A binder for this site on a fasciclin domain-containing protein from the Alteromonas/Salinimonas group faced a mixed chemical problem. Helical surfaces rich in leucine and other apolar residues lay beside charged side chains and loops with exposed backbone. Covering such a surface means burying hydrocarbon without stranding polar groups that were previously satisfied by water.

The target sequence was: MKLINSMKYLLALSCALLSMSVVANHHGEKKSHDIVQVLQNDEQFSTLVKAIEAAGITDILKDSGDITVFAPNNTAFEKLPEGKLDELLKPENKEKLVKVLTYHVAEGKIDAEQAAANKYAESLEGTNLQLMVKGSRMTVEKTMIVEENIRANNGIVHVIEKVLMPKS

The starting design, a helical minibinder of 82 residues, was: SEAEIQEEIKEARELLHDTQIFVRLLRMFLKRQEADLRELQRQGPGSRPAIEREALVKTVQMQIAMNQALIEMIRAYIRELQ

All structures here were modelled, and every effect on binding is a prediction rather than a measurement. Each design was made from the current lead, the best sequence up to that point.

## Design 1: position 11

The first substitution put alanine in place of the binder's Glu11, a first-helix residue that only grazed target Ile4 and Lys8. Predicted binding was essentially unchanged. Alanine still brushed Ile4, and the glutamate had probably contributed little. The starting design remained the current lead.

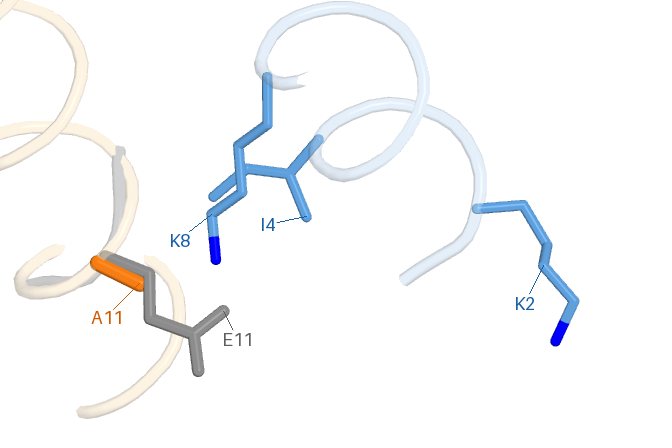
Alanine (orange) in place of binder Glu11 (gray), with target Lys2, Ile4 and Lys8 in blue. The close-ups each come from a single predicted structure, whose polar contacts are dashed; some don't hold up in repeat predictions, and the text doesn't count them.

## Design 2: position 63

On the binder's second helix, phenylalanine went in place of Gln63, which rested against target Leu18. The substitution was predicted to be neutral and was not kept. The ring reached target Ser14, Leu17 and Leu18, but binder Phe29 lost Leu18 and binder Arg53 lost its hydrogen bond to target Asn25. Gains and losses may have cancelled.

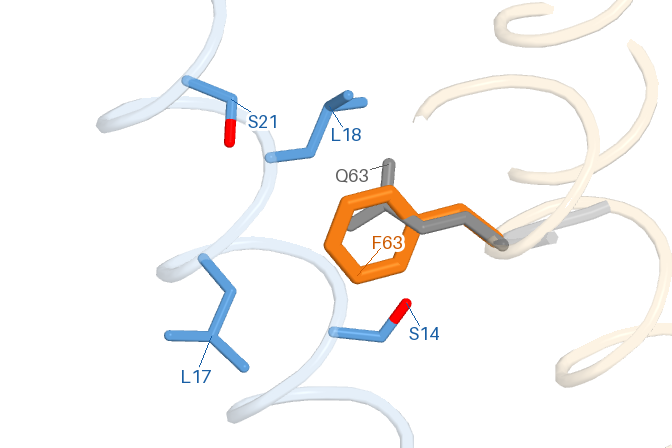
Phenylalanine in place of Gln63, beside target Ser14, Leu17, Leu18 and Ser21.

## Design 3: position 24

Glutamine was tried in place of the binder's first-helix Arg24, which lay against target Leu124 and hydrogen-bonded to the backbone of Leu124 and Glu125. The computed consequence for complex formation was a large loss. Glutamine made neither bond and scarcely reached Leu124. Arginine carries its hydrogen-bond donors on a long arm, and this loop probably required that reach.

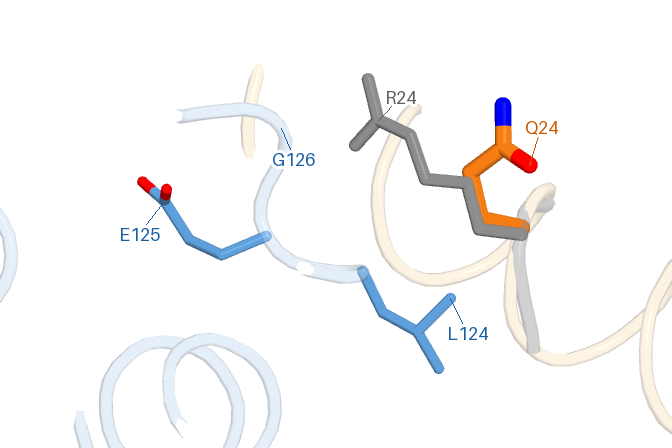
Glutamine in place of Arg24, with target Leu124, Glu125 and Gly126.

## Design 4: position 56

This design had tyrosine in place of Leu56, a second-helix binder residue touching target Asn25. The substitution preserved predicted binding, and the current lead stood. Tyrosine contacted target Ser21 and Asn25 and hydrogen-bonded to the Ser21 backbone. A new hydrogen bond can be worth little, since both partners must first give up water.

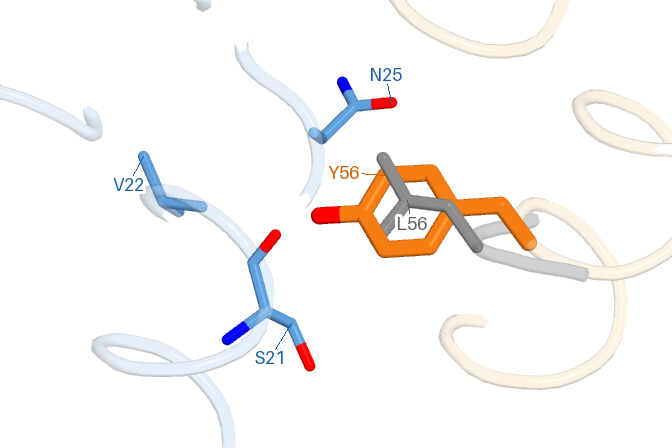
Tyrosine in place of Leu56, near target Ser21, Val22 and Asn25.

## Design 5: position 24

Valine went in place of the binder's Arg24, the hydrogen-bond donor to the target backbone at Leu124 and Glu125. The design was modelled as a severely compromised binder. It could not be placed reliably on the target, so its contacts were unknown. Valine's side chain is short and donates no hydrogen bonds, which fitted the explanation offered for glutamine.

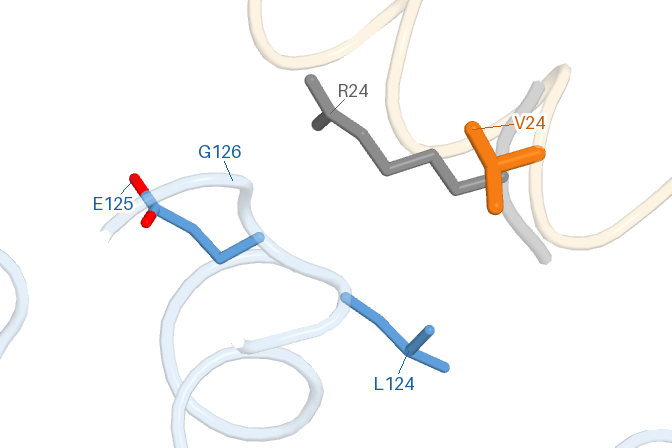
Valine in place of Arg24, shown with target Leu124, Glu125 and Gly126.

## Design 6: position 29

Asparagine was introduced in place of the binder's first-helix Phe29, whose ring sat among target Leu18, Val22, Ile60 and Asp63. The result was a loss in predicted affinity. Asparagine made only glancing contact with Val22. A small polar amide was presumably a poor filling for this largely apolar space.

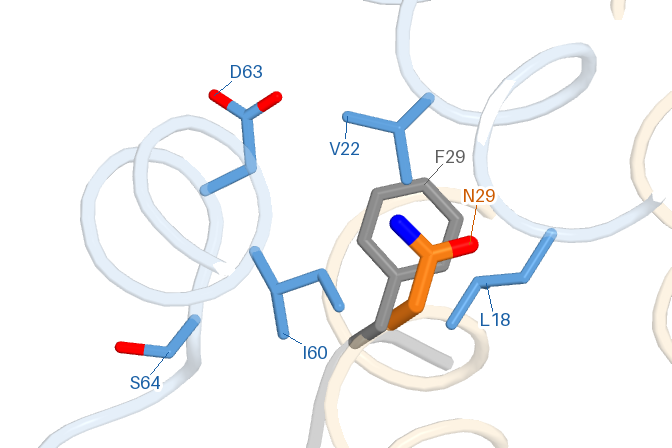
Asparagine in place of Phe29, among target Leu18, Val22, Ile60 and Asp63.

## Design 7: position 36

Tryptophan went in place of the binder's first-helix Asp36, which sat near another negative charge, target Glu29. With this substitution, predicted binding weakened. The indole lay against Glu29 and the like-charge pairing was gone, so the contacts did not explain the loss.

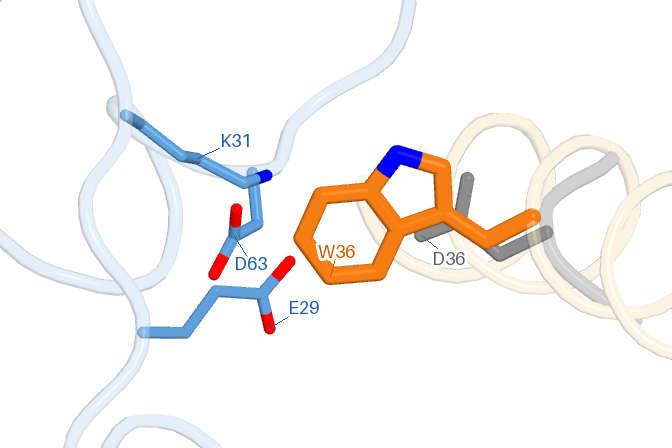
Tryptophan in place of Asp36, near target Glu29, Lys31 and Asp63.

## Design 8: position 53

Lysine was tried in place of the binder's second-helix Arg53, which hydrogen-bonded to target Asn25 and formed a salt bridge with Glu29. The substitution was predicted to be beneficial, and this design became the current lead.

Lysine kept the Asn25 bond but not the salt bridge. Elsewhere, binder Leu15 and Thr19 settled against target Leu11, while binder Gln63 traded its Leu18 contact for a hydrogen bond to the target's Leu17 backbone. The benefit may have come from this reseating of the helices.

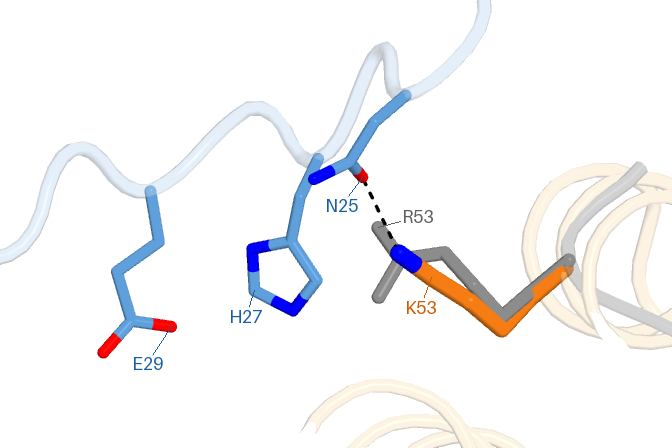
Lysine in place of Arg53, with target Asn25, His27 and Glu29.

## Design 9: positions 22 and 53

The binder received valine in place of Phe22 and arginine in place of Lys53. The first-helix ring had covered target Leu11, Ser14, Cys15 and Leu18, and the lysine had bonded to Asn25. Together they brought a loss in modelled binding.

Valine retained only Leu11, and arginine hardly met Asn25. The smaller apolar side chain may have hurt, but undoing the previous substitution could also account for the result.

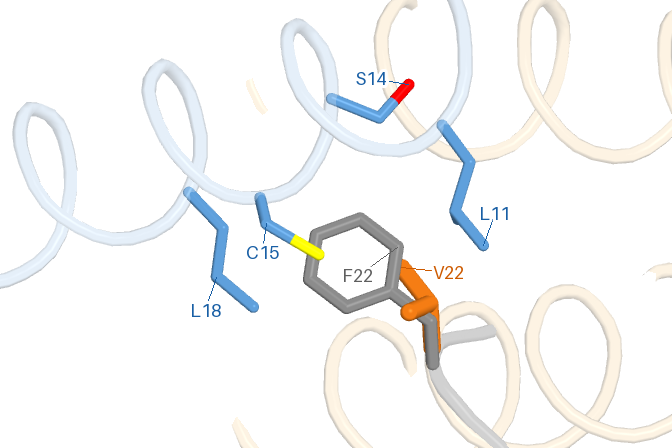
Valine in place of Phe22, facing target Leu11, Ser14, Cys15 and Leu18.

## Design 10: position 53

Serine went in place of the binder's Lys53, the partner of target Asn25. Built into the current lead, it loosened predicted binding. Serine found no lasting contact, and binder Leu15 parted from target Leu11. Serine was probably too short, although length alone could not explain the preference for lysine over arginine.

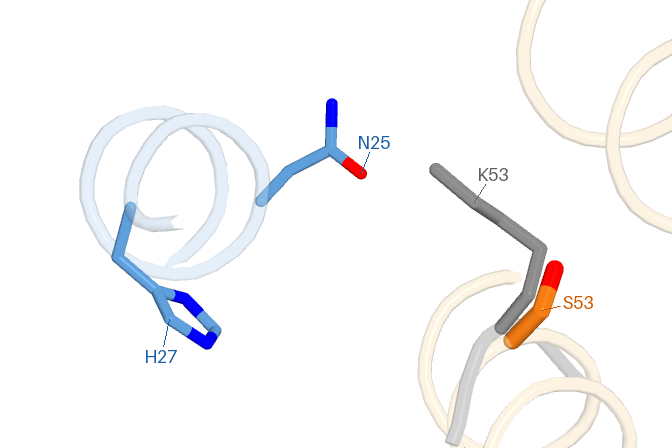
Serine in place of Lys53, with target Asn25 and His27.

## Design 11: position 32

Aspartate was put in place of the binder's first-helix Arg32, which lay against target Asp63, Ser64 and the similarly charged Lys31. The design was predicted to be a much poorer binder, and no dependable bound arrangement emerged. Although charge reversal might have suited the target's Lys31, it likely sacrificed packing and brought a carboxylate near Asp63.

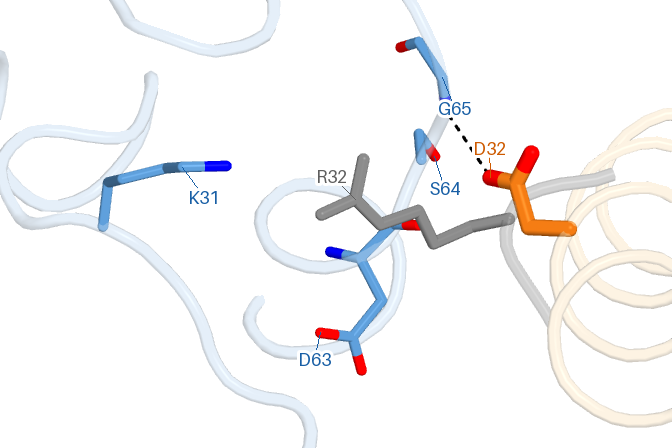
Aspartate in place of Arg32, shown with target Lys31, Asp63, Ser64 and Gly65.

## Design 12: positions 32 and 36

This design combined tyrosine in place of Arg32 with serine in place of Asp36. The binder's arginine had touched target Lys31, Asp63 and Ser64, whereas its aspartate had no stable partner in the current lead. Computed affinity fell sharply.

Tyrosine kept those neighbours and hydrogen-bonded to target Lys31, while serine stayed unengaged. Binder Met28 lost packing against target Gly65 and Glu107, and binder Gln63 lost a hydrogen bond to target Ser21. Design 11 made the missing arginine a plausible cause, but the two substitutions were not separated.

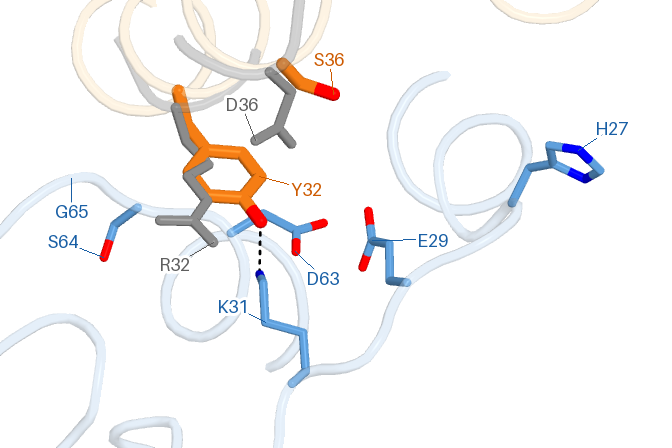
Tyrosine in place of Arg32 and serine in place of Asp36, near target Glu29, Lys31, Asp63 and Ser64.

## Design 13: positions 8 and 63

The binder took tyrosine in place of Glu8 and isoleucine in place of Gln63. The first-helix glutamate had skimmed target Met1 and Ile4, and the glutamine had hydrogen-bonded to target Ser21 and the Leu17 backbone. Predicted binding stayed about the same, and neither substitution was kept.

Tyrosine rested on Met1 and isoleucine on Leu17 and Leu18. The added packing may have offset the lost hydrogen bonds, which included that from binder Lys53 to target Asn25.

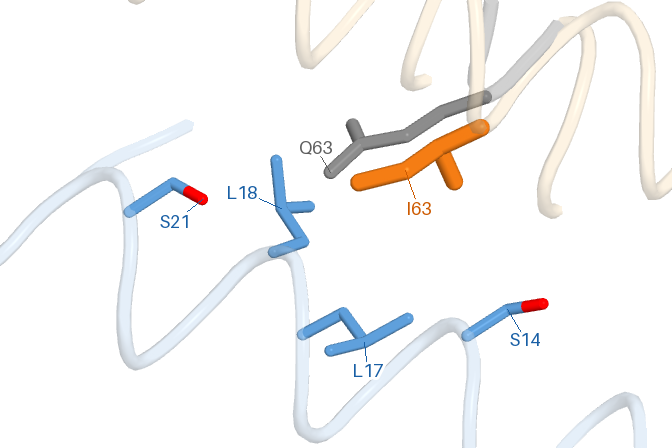
Isoleucine in place of Gln63, beside target Ser14, Leu17, Leu18 and Ser21.

## Design 14: positions 17 and 67

Glutamine in place of His17 was paired with leucine in place of Asn67. On the binder's first helix, the histidine had touched target Lys99 and hydrogen-bonded to the side chain and backbone of Glu125. On the second, the asparagine had bonded to target Ser14. The pair was predicted to benefit binding, and both were carried forward.

Glutamine hydrogen-bonded to Lys99, leucine leaned on Ser14, and binder Gln33 gained a bond to the target's Asp63 backbone. An amide oxygen complements lysine, and leucine may have suited the apolar surroundings of Ser14, but neither could be credited alone.

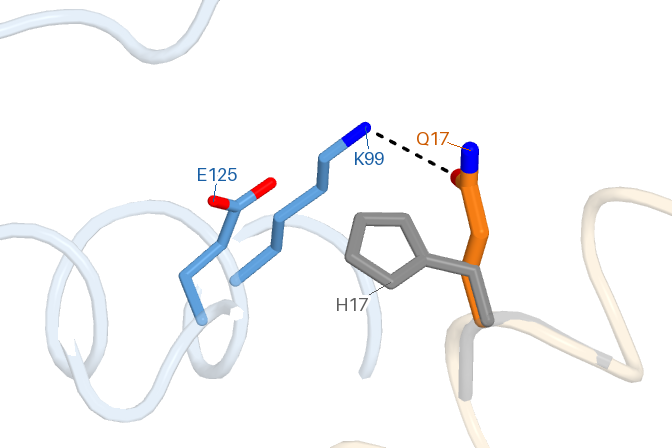
Glutamine in place of His17, with target Lys99 and Glu125.

## Design 15: positions 31 and 70

Asparagine went in place of the binder's own Lys31, and tryptophan in place of its Leu70. The first-helix lysine had formed a salt bridge with target Glu107, and the second-helix leucine had nestled among target Met7, Leu10 and Leu11. The predicted consequence was a large loss of binding.

Asparagine still hydrogen-bonded to Glu107, but without a complementary charge, and tryptophan contacted only Leu10. Weaker electrostatic attraction, an ill-fitting ring or both could have been responsible.

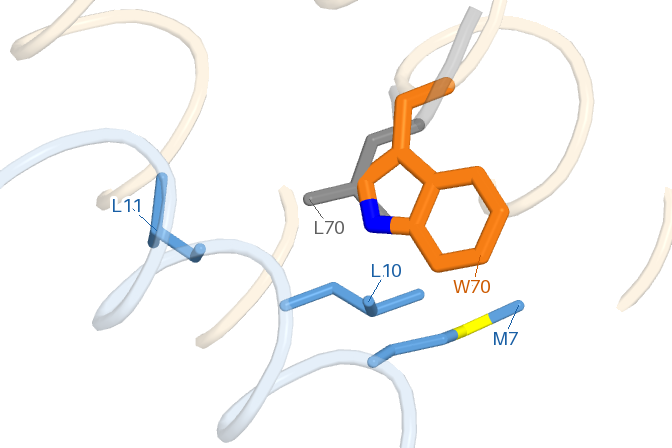
Tryptophan in place of Leu70, near target Met7, Leu10 and Leu11.

## Design 16: position 21

Glycine was tried in place of the binder's first-helix Ile21, which fitted against target Lys99, Thr102 and Glu125. The substitution greatly loosened modelled binding. Glycine only grazed target Leu124 and Glu125, and the hydrogen bonds from binder Gln17 to Lys99 and from binder Met28 to target Gly65 disappeared. Removing the side chain probably left a gap, and glycine may also have destabilized the helix.

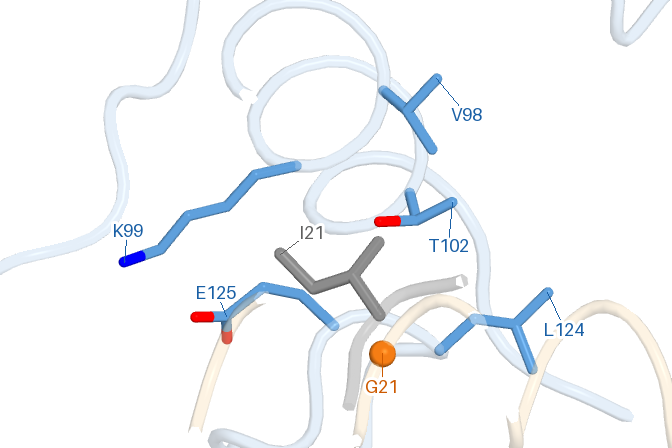
Glycine in place of Ile21, with target Lys99, Thr102, Leu124 and Glu125.

## Design 17: position 28

Valine went in place of the binder's first-helix Met28, which touched target Gly65, Glu107 and Leu124 and shared a backbone hydrogen bond with Gly65. The design was modelled as an improved binder and became the current lead.

Valine kept the backbone bond and sat among target Ser64, Ile67, Glu107 and Leu124, while binder Arg32 reached target Asn154. Methionine had also touched Ser64 and Ile67 in some poorer designs, so those contacts alone were an unlikely explanation. A compact side chain may have fitted with less loss of flexibility.

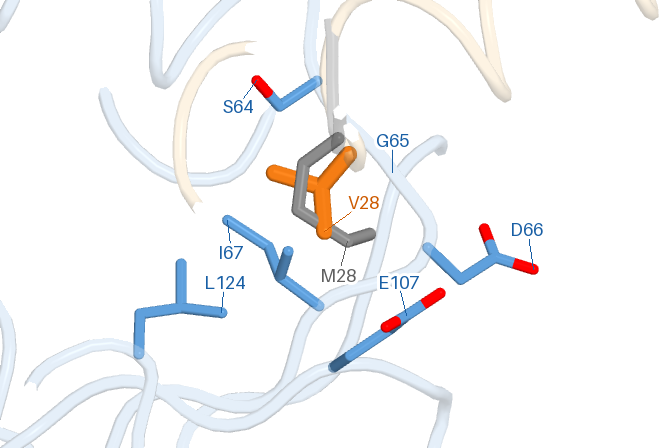
Valine in place of Met28, among target Ser64, Gly65, Ile67, Glu107 and Leu124.

## Design 18: position 22

Methionine was introduced in place of the binder's Phe22, which by then lay against target Ser14, Cys15 and Leu18. Predicted affinity did not appreciably change, and phenylalanine was retained. Methionine held on to Cys15 and Leu18, suggesting that a sizeable apolar chain could stand in for the ring.

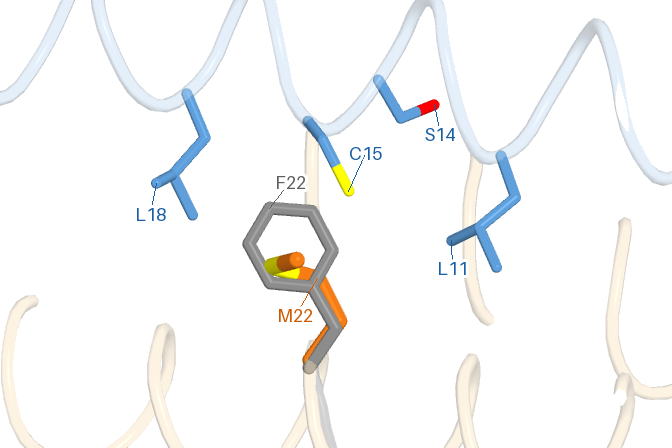
Methionine in place of Phe22, facing target Leu11, Ser14, Cys15 and Leu18.

## What the predictions favored

The best design overall was design 17, predicted to bind far better than the start. It carried glutamine in place of His17, valine in place of Met28, lysine in place of Arg53 and leucine in place of Asn67.

Its sequence was: SEAEIQEEIKEARELLQDTQIFVRLLRVFLKRQEADLRELQRQGPGSRPAIEKEALVKTVQMQIAMLQALIEMIRAYIRELQ

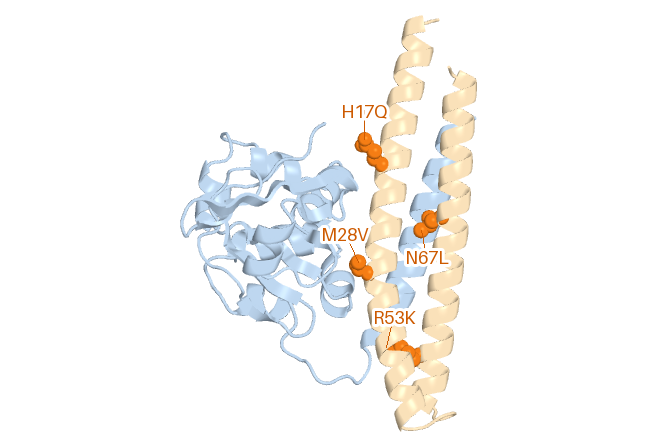
The whole final complex, with the target pale blue, the binder pale orange and the side chains that differ from the start as orange spheres.

The binder's first helix carried much of the modelled interface. The predictions favored apolar side chains matched to their spaces: isoleucine at 21, phenylalanine or methionine at 22, compact valine at 28 and phenylalanine at 29. Beside these, they favored arginine at 24, reaching the target backbone around Glu125, and at 32, lying along target Asp63 and Ser64.

On the second helix, lysine was preferred at 53, while 56 and 63 tolerated the alternatives tried. Support for binder Gln17 and Leu67, and for keeping binder Lys31 and Leu70, came only from paired substitutions.

The predictions argued against replacing Arg24 or Arg32 of the binder, stripping the side chain from 21, putting a small polar residue at 29 or 53, or placing tryptophan at 36. They favored preserving the apolar fit and the long polar side chains around it over simply adding contacts.